Student: What is the target, and where does the binder sit on it?

Tutor: It is a KfrA N-terminal DNA-binding domain-containing protein from Paenibacillus, and our sequence may be just one domain of it. The site is a helical stretch where hydrophobic side chains lie among charged and polar ones.

Student: Here is the target sequence: MPYISSKPDILPGHIAMEDAIERLQGAGLMEKDAKYPAQIVRRLISAGEIEGTMPGSKYHGYQVVEESLLKYIAEQSLSRQELLERSKRLESAEMERDEAWKSLKELKKENAKLKRQLAKLDPTSIKAENETKNEERDAE

And here is the starting design, a 69-residue minibinder: SPEERKEFRRIVDDFIKAGREFRAKQPGDEGAKKYAQAWKMLMKGINNGDLELAQKARDLMEEELKEAQ

Structure prediction before any mutation:
């Protein structure tokens, strides 16, 4: 053909490639300085993650089904949110474990203090405990 | 939570259905502007884990559709 048709009108329910790129970048799903942003969108289309149509020549590229892009962005955002929430729960659980460990150490310290106080009131308890510890050590 | 994710997905589905009908009735620049404003609210709700804001965005889109009829 001796002529190239003008840029095709946007199909019903579609958006231009440039708009699709802007939405992905605004959602943090594509770097704003991505080197080949149209290739990234094309990969999403060929993978079936979003839907697109090439209504004109290859020079005009794909038009993206707006609904499919919105669903993709929403799904990715929800998955990221869930991962962040799980990470927060893990951190909280680790902090609770550390606090429990700290409490256990304090209870062991208090128990040792009480045993020393008991020994002051009953010297026979000290002698018997020392003999038990020596027997454990010797048996090893 | 899985329940919140399911509810967000329902909200997105409702929003998209209402938005498609709204855009069919108002295909011009003013309709596109109203759709984009509601969509920005929806995404803010999703990104912040704010279910109430996402619900408000869906309700706004449905109200815009009702007014366009």
């Amino acid at each position: 053909m001796p002529y190239i048709s003008s840029k095709p009108d946007i199909l019903p329910g579609h958006i231009a490639m440039e708009d699709a790129i802007e939405r992905l970048q605004g959602a943090g799903l594509m770097e704003k300085d991505a080197k080949y942003p149209a290739q990234i969108v094309r990969r999403l289309i060929s993978a079936g993650e979003i839907e697109g149509t090439m209504p004109g020549s290859k020079y005009h590229g794909y038009q993206v089904v707006e609904e499919s892009l919105l669903k993709y962005i929403a799904e990715q955002s929800l998955s990221r949110q869930e991962l962040l929430e799980r990470s927060k729960r893990l951190e909280s659980a680790e902090m609770e474990r550390d606090e429990a460990w700290k409490s256990l150490k304090e209870l062991k310290k208090e128990n040792a203090k009480l045993k020393r106080q008991l020994a002051k009131l009953d010297p026979t308890s000290i002698k018997a405990e020392n003999e038990t510890k020596n027997e454990e050590r010797d048996a090893e | 939570s899985p329940e919140e994710r399911k509810e967000f997905r329902r909200i997105v589905d409702d929003f998209i259905k209402a938005g498609r009908e709204f855009r069919a009735k108002q295909p011009g620049d003013e309709g596109a502007k109203k759709y984009a404003q509601a969509w920005k609210m929806l995404m803010k709700g999703i990104n912040n884990g704010d279910l109430e804001l996402a619900q408000k965005a869906r309700d706004l889109m449905e109200e815009e559709l009702k007014e366009a009829q």

How do the two meet?

Tutor: The binder's first two helices lie against the target from about Glu66 to Glu85. All the structures are computed, and whether a swap helps or hurts binding is a prediction that no measurement has confirmed. Each variant is built on the best design so far and compared with it.

Student: What does F8K do?

Tutor: It is predicted to weaken binding. Phe8, in the binder's first helix, packs against the target's Leu78. With lysine there, no reliable bound arrangement emerges, probably because a flexible, charged chain is a poor cover for leucine.

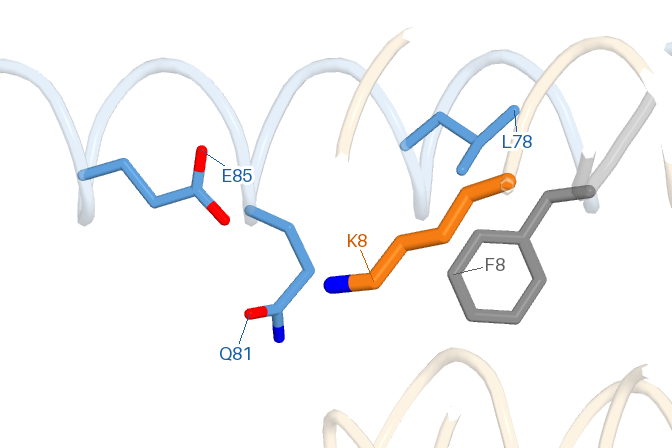
F8K near the target's Leu78, Gln81 and Glu85, with the old side chain gray, the new one orange and target residues blue, as in all the close-ups. Only one of the repeated predictions is pictured each time, with dashes for its possible hydrogen bonds; the description keeps to bonds found in a majority of the models.

Student: And M43A, in the second helix?

Tutor: That swap is computed to be unfavorable. The binder's Met43 rests on the target's Ile73, and the alanine variant cannot be placed with confidence. A lone methyl group likely falls short of that hydrophobic partner.

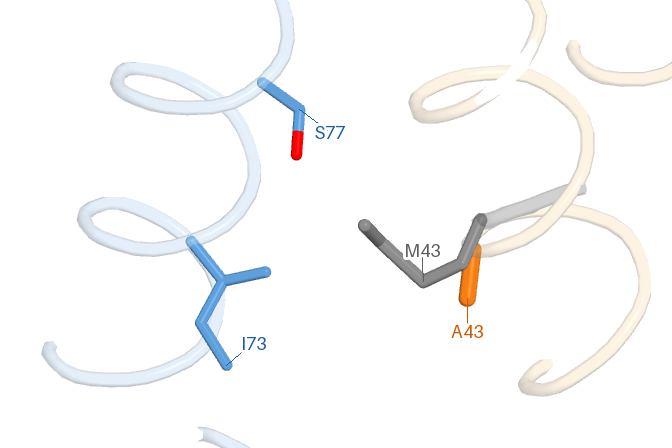
M43A, overlaid on the earlier design's pose, with the target's Ile73 and Ser77.

Student: What about N47G?

Tutor: Predicted binding is about the same. Asn47, on the binder's second helix, only grazes the target's Ser77 and Arg80, and glycine just brushes Gln81. The packing of Met43 on Ile73 also drops out, with no evident cost. We keep asparagine.

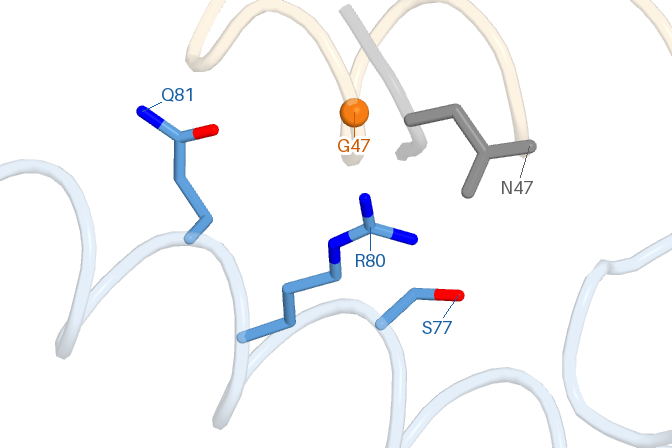
N47G with the target's Ser77, Arg80 and Gln81.

Student: How does R5D fare?

Tutor: It is inferior by the score. Arg5, early in the binder's first helix, lies against the target's Leu78 and Glu82. Aspartate leaves the binding pose uncertain. It is much shorter and would bring negative charge toward a glutamate, and either could be the cause.

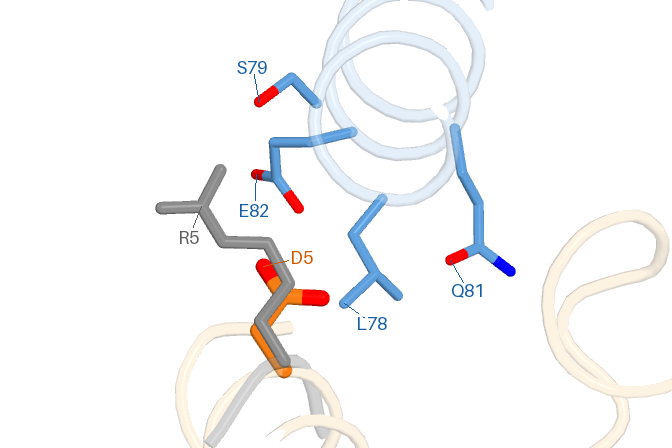
R5D, overlaid on the earlier design's pose, with the target's Leu78, Ser79, Gln81 and Glu82.

Student: Suppose we make F8L.

Tutor: This is predicted to impair binding, and the variant has no dependable pose. Leucine is hydrophobic, so that property alone seems insufficient here. The target's Leu78 may need the broad face of the Phe8 ring.

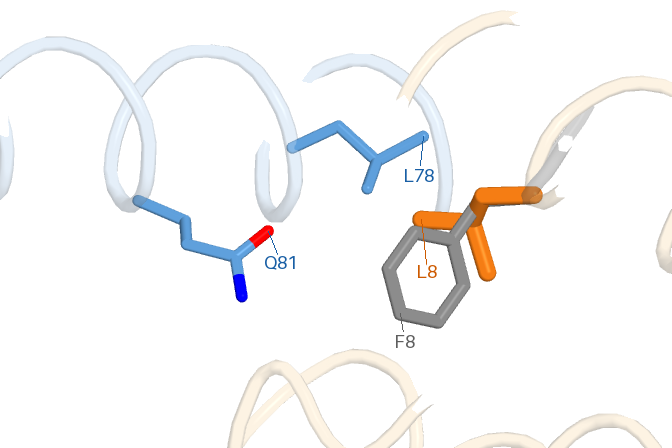
F8L, overlaid on the earlier design's pose, with the target's Leu78 and Gln81.

Student: What happens with I46V?

Tutor: Binding is predicted to weaken. Ile46 reaches the target's Leu78 from the binder's second helix. Valine is only one carbon smaller, yet its complex is uncertain, which suggests that the full reach of isoleucine matters.

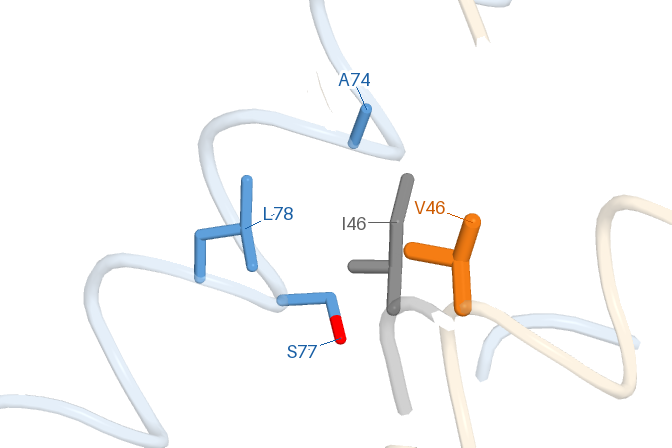
I46V with the target's Ala74, Ser77 and Leu78.

Student: And Y35M?

Tutor: By the score, it is inferior. Tyr35, in the binder's second helix, packs against the target's Glu66 and Leu70. The methionine variant finds no convincing placement, perhaps because a flexible chain cannot stand in for a rigid, flat ring. We still hold the starting design.

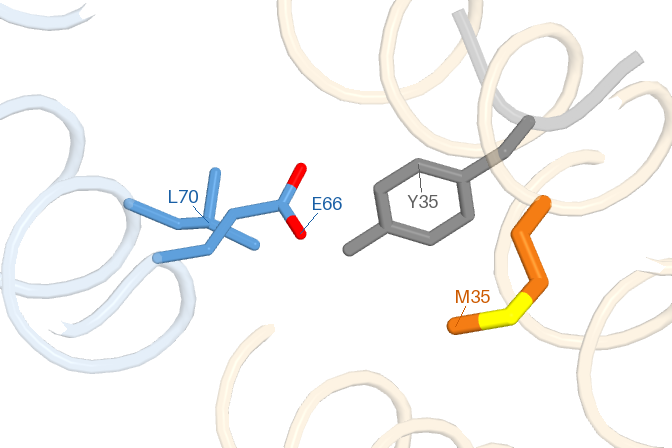
Y35M with the target's Glu66 and Leu70.

Student: What does V12I do?

Tutor: It is predicted to strengthen binding. Val12, in the binder's first helix, sits on the target's Ala74, and isoleucine does too. Alanine's small side chain plausibly leaves room for the extra carbon to fill. Although Tyr35 loses its contact with Glu66, this variant becomes the best design so far.

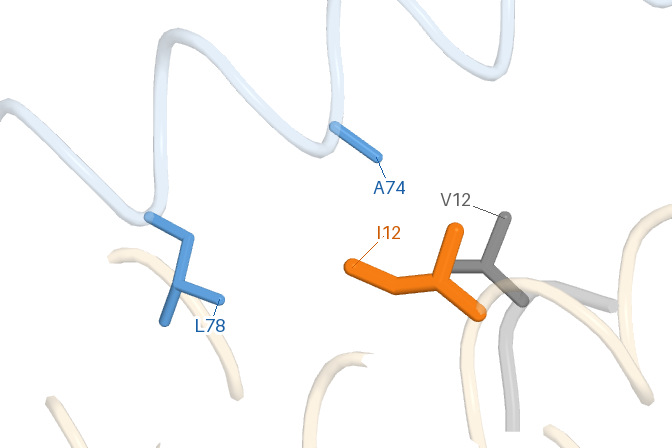
V12I with the target's Ala74 and Leu78.

Student: How about Y35F on that background?

Tutor: The swap is predicted to improve binding greatly, and it is carried forward. Both rings pack on the target's Leu70, but phenylalanine lacks the hydroxyl, which may be awkward to accommodate beside a hydrophobic surface. Together with the methionine result, that suggests a nonpolar aromatic ring suits this spot. The binder's Arg9 also picks up a salt bridge to the target's Glu75, so the benefit may not be entirely local.

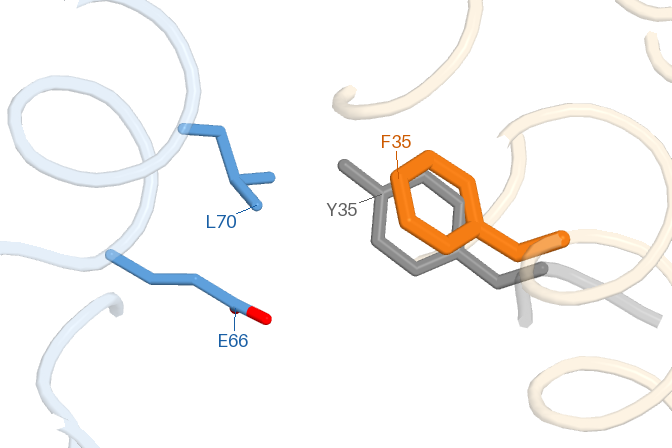
Y35F with the target's Glu66 and Leu70.

Student: What comes of D13Q?

Tutor: It is computed to be strongly unfavorable. Asp13, in the binder's first helix, forms a salt bridge with the target's Lys71 while lying near the like-charged Glu75. Neutral glutamine makes no lasting contact, and a hydrogen bond that the binder's Asn47 by now makes to the target's Arg80 disappears as well. The salt bridge appears to be worth more than relief from the repulsion.

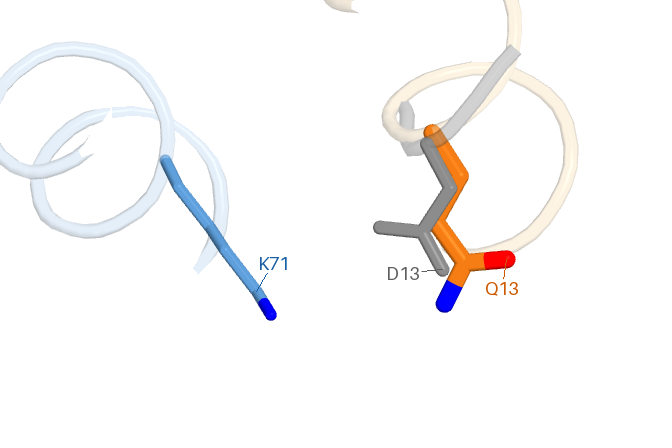
D13Q with the target's Lys71.

Student: And E63K?

Tutor: The score is essentially unchanged. Position 63 is on the binder's third helix, where neither glutamate nor lysine has a steady contact with the target. That probably explains why reversing the charge matters so little. Glu63 stays.

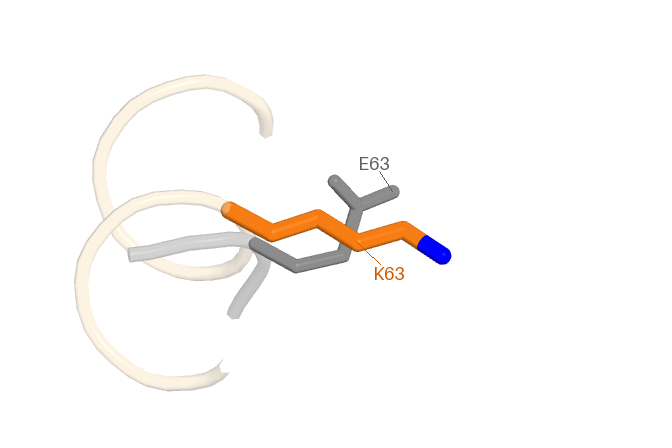
E63K, with no target residue close enough to be drawn.

Student: What about I46M?

Tutor: A large weakening of binding is predicted. In the best design so far, the binder's Ile46 nestles against the target's Ala74, Ser77 and Leu78, whereas methionine gives no trustworthy pose. Since shorter valine and longer, unbranched methionine both do worse, this spot seems to select for isoleucine's shape.

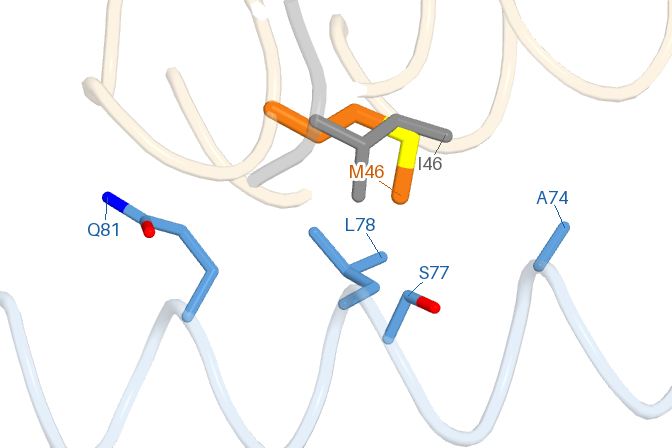
I46M with the target's Ala74, Ser77, Leu78 and Gln81.

Student: How does I16E turn out?

Tutor: It is far inferior by the score. Ile16, on the binder's first helix, packs against the target's Glu67 and Lys71, and the glutamate variant has no clear bound position. Those target residues are charged at their tips, but their hydrocarbon stems offer a packing surface. Glutamate likely spoils that packing and may repel Glu67, even with Lys71 nearby.

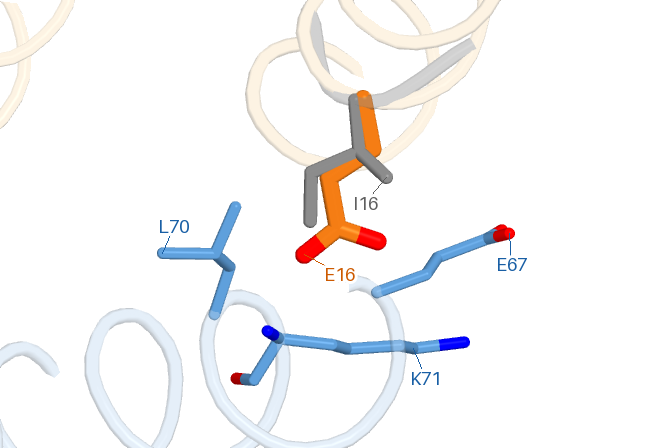
I16E, overlaid on the earlier design's pose, with the target's Glu67, Leu70 and Lys71.

Student: What does F8L do now that Ile12 and Phe35 are in place?

Tutor: It is predicted to impair binding severely. This time leucine does pack on the target's Leu78, as phenylalanine does, but the hydrogen bond from the binder's Asn47 to the target's Arg80 is lost. Keeping a contact need not mean keeping its quality, and the smaller side chain may seat the binder less well.

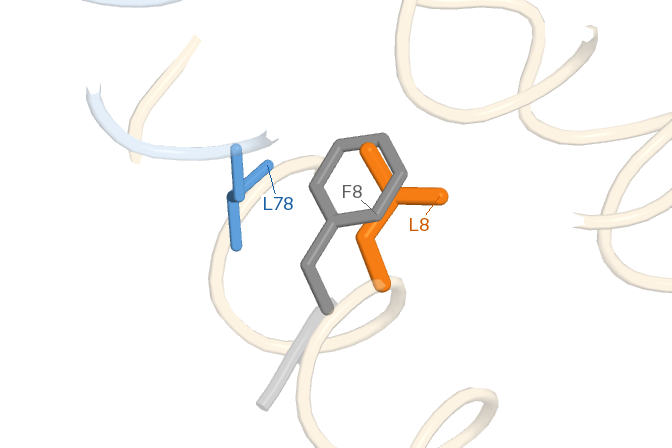
F8L with the target's Leu78.

Student: And R9K?

Tutor: This swap is computed to be favorable, and it joins the best design so far. Arg9, in the binder's first helix, has a salt bridge with the target's Glu75, while lysine only lightly touches Glu75 and Leu78. The positive charge remains, but the contacts don't explain the gain.

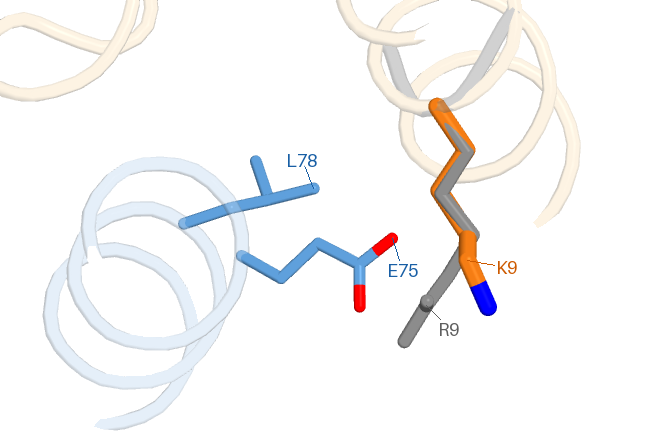
R9K with the target's Glu75 and Leu78.

Student: What happens with A18L?

Tutor: Predicted binding hardly moves. Position 18 is on the binder's first helix, but neither alanine nor leucine engages the target steadily. The added hydrophobic bulk apparently has no target surface to cover, and Ala18 is retained.

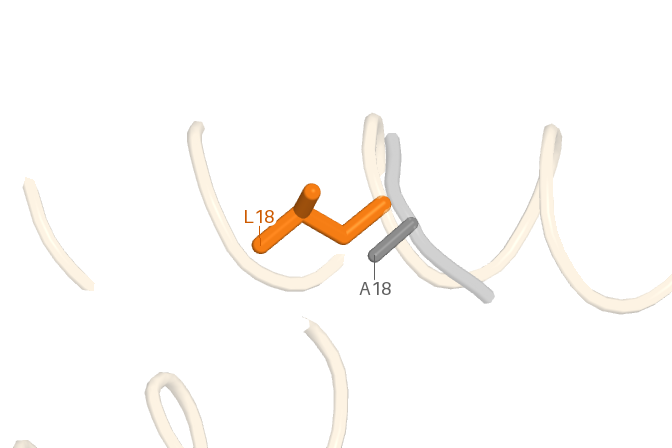
A18L, with no target residue near enough to be drawn.

Student: How does R5Y fare?

Tutor: It is predicted to weaken binding sharply. The binder's Arg5 now packs on the target's Leu78 and Glu82, hydrogen-bonds to Ser79 and forms a salt bridge with Glu82. Tyrosine preserves the packing and the hydrogen bond but cannot make the salt bridge. Along with the aspartate result, this points to positive charge as the important feature.

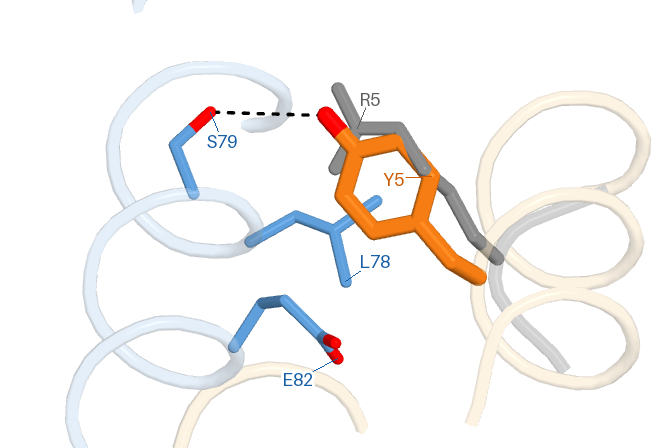
R5Y with the target's Leu78, Ser79 and Glu82.

Student: Which design comes out best overall?

Tutor: The one carrying V12I, Y35F and R9K. It is far superior to the starting design by the score, and its interface is predicted with confidence. Its sequence is: SPEERKEFKRIIDDFIKAGREFRAKQPGDEGAKKFAQAWKMLMKGINNGDLELAQKARDLMEEELKEAQ

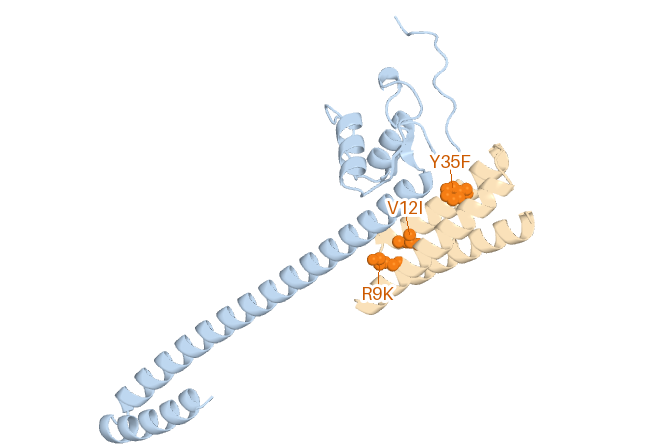
The whole final complex, with the target pale blue, the binder pale orange and the side chains that differ from the start as orange spheres.

Student: So what does this target want from a binder?

Tutor: The predictions favor closely fitted hydrophobic side chains along the target's Leu70, Ile73, Ala74 and Leu78. On the binder's first helix, that means Phe8 over Leu78, Ile12 over Ala74, and Ile16 against Leu70 and the neighboring Glu67 and Lys71. On the second, it means Phe35 on Leu70, Met43 on Ile73 and Ala74, and Ile46 against Ala74, Ser77 and Leu78. The binder's Trp39 also covers Leu70 and Ile73, though no variant tests it.

Around that strip, they favor complementary charges, with the binder's Arg5 facing the target's Glu82 and its Asp13 facing Lys71. The binder's Arg20 pairs with Glu67 too, again untested. At position 9, lysine is preferred to arginine despite giving up a salt bridge. Asn47 hydrogen-bonds to the target's Arg80, although replacing it in the starting design makes little difference.

The predictions argue against putting charge at binder positions 8 or 16, removing it from 5 or 13, giving up the rings at 8 or 35, trimming Met43 to alanine, or exchanging Ile46 for valine or methionine. The swaps at 18 and 63, which have no steady hold on the target, bring no predicted gain.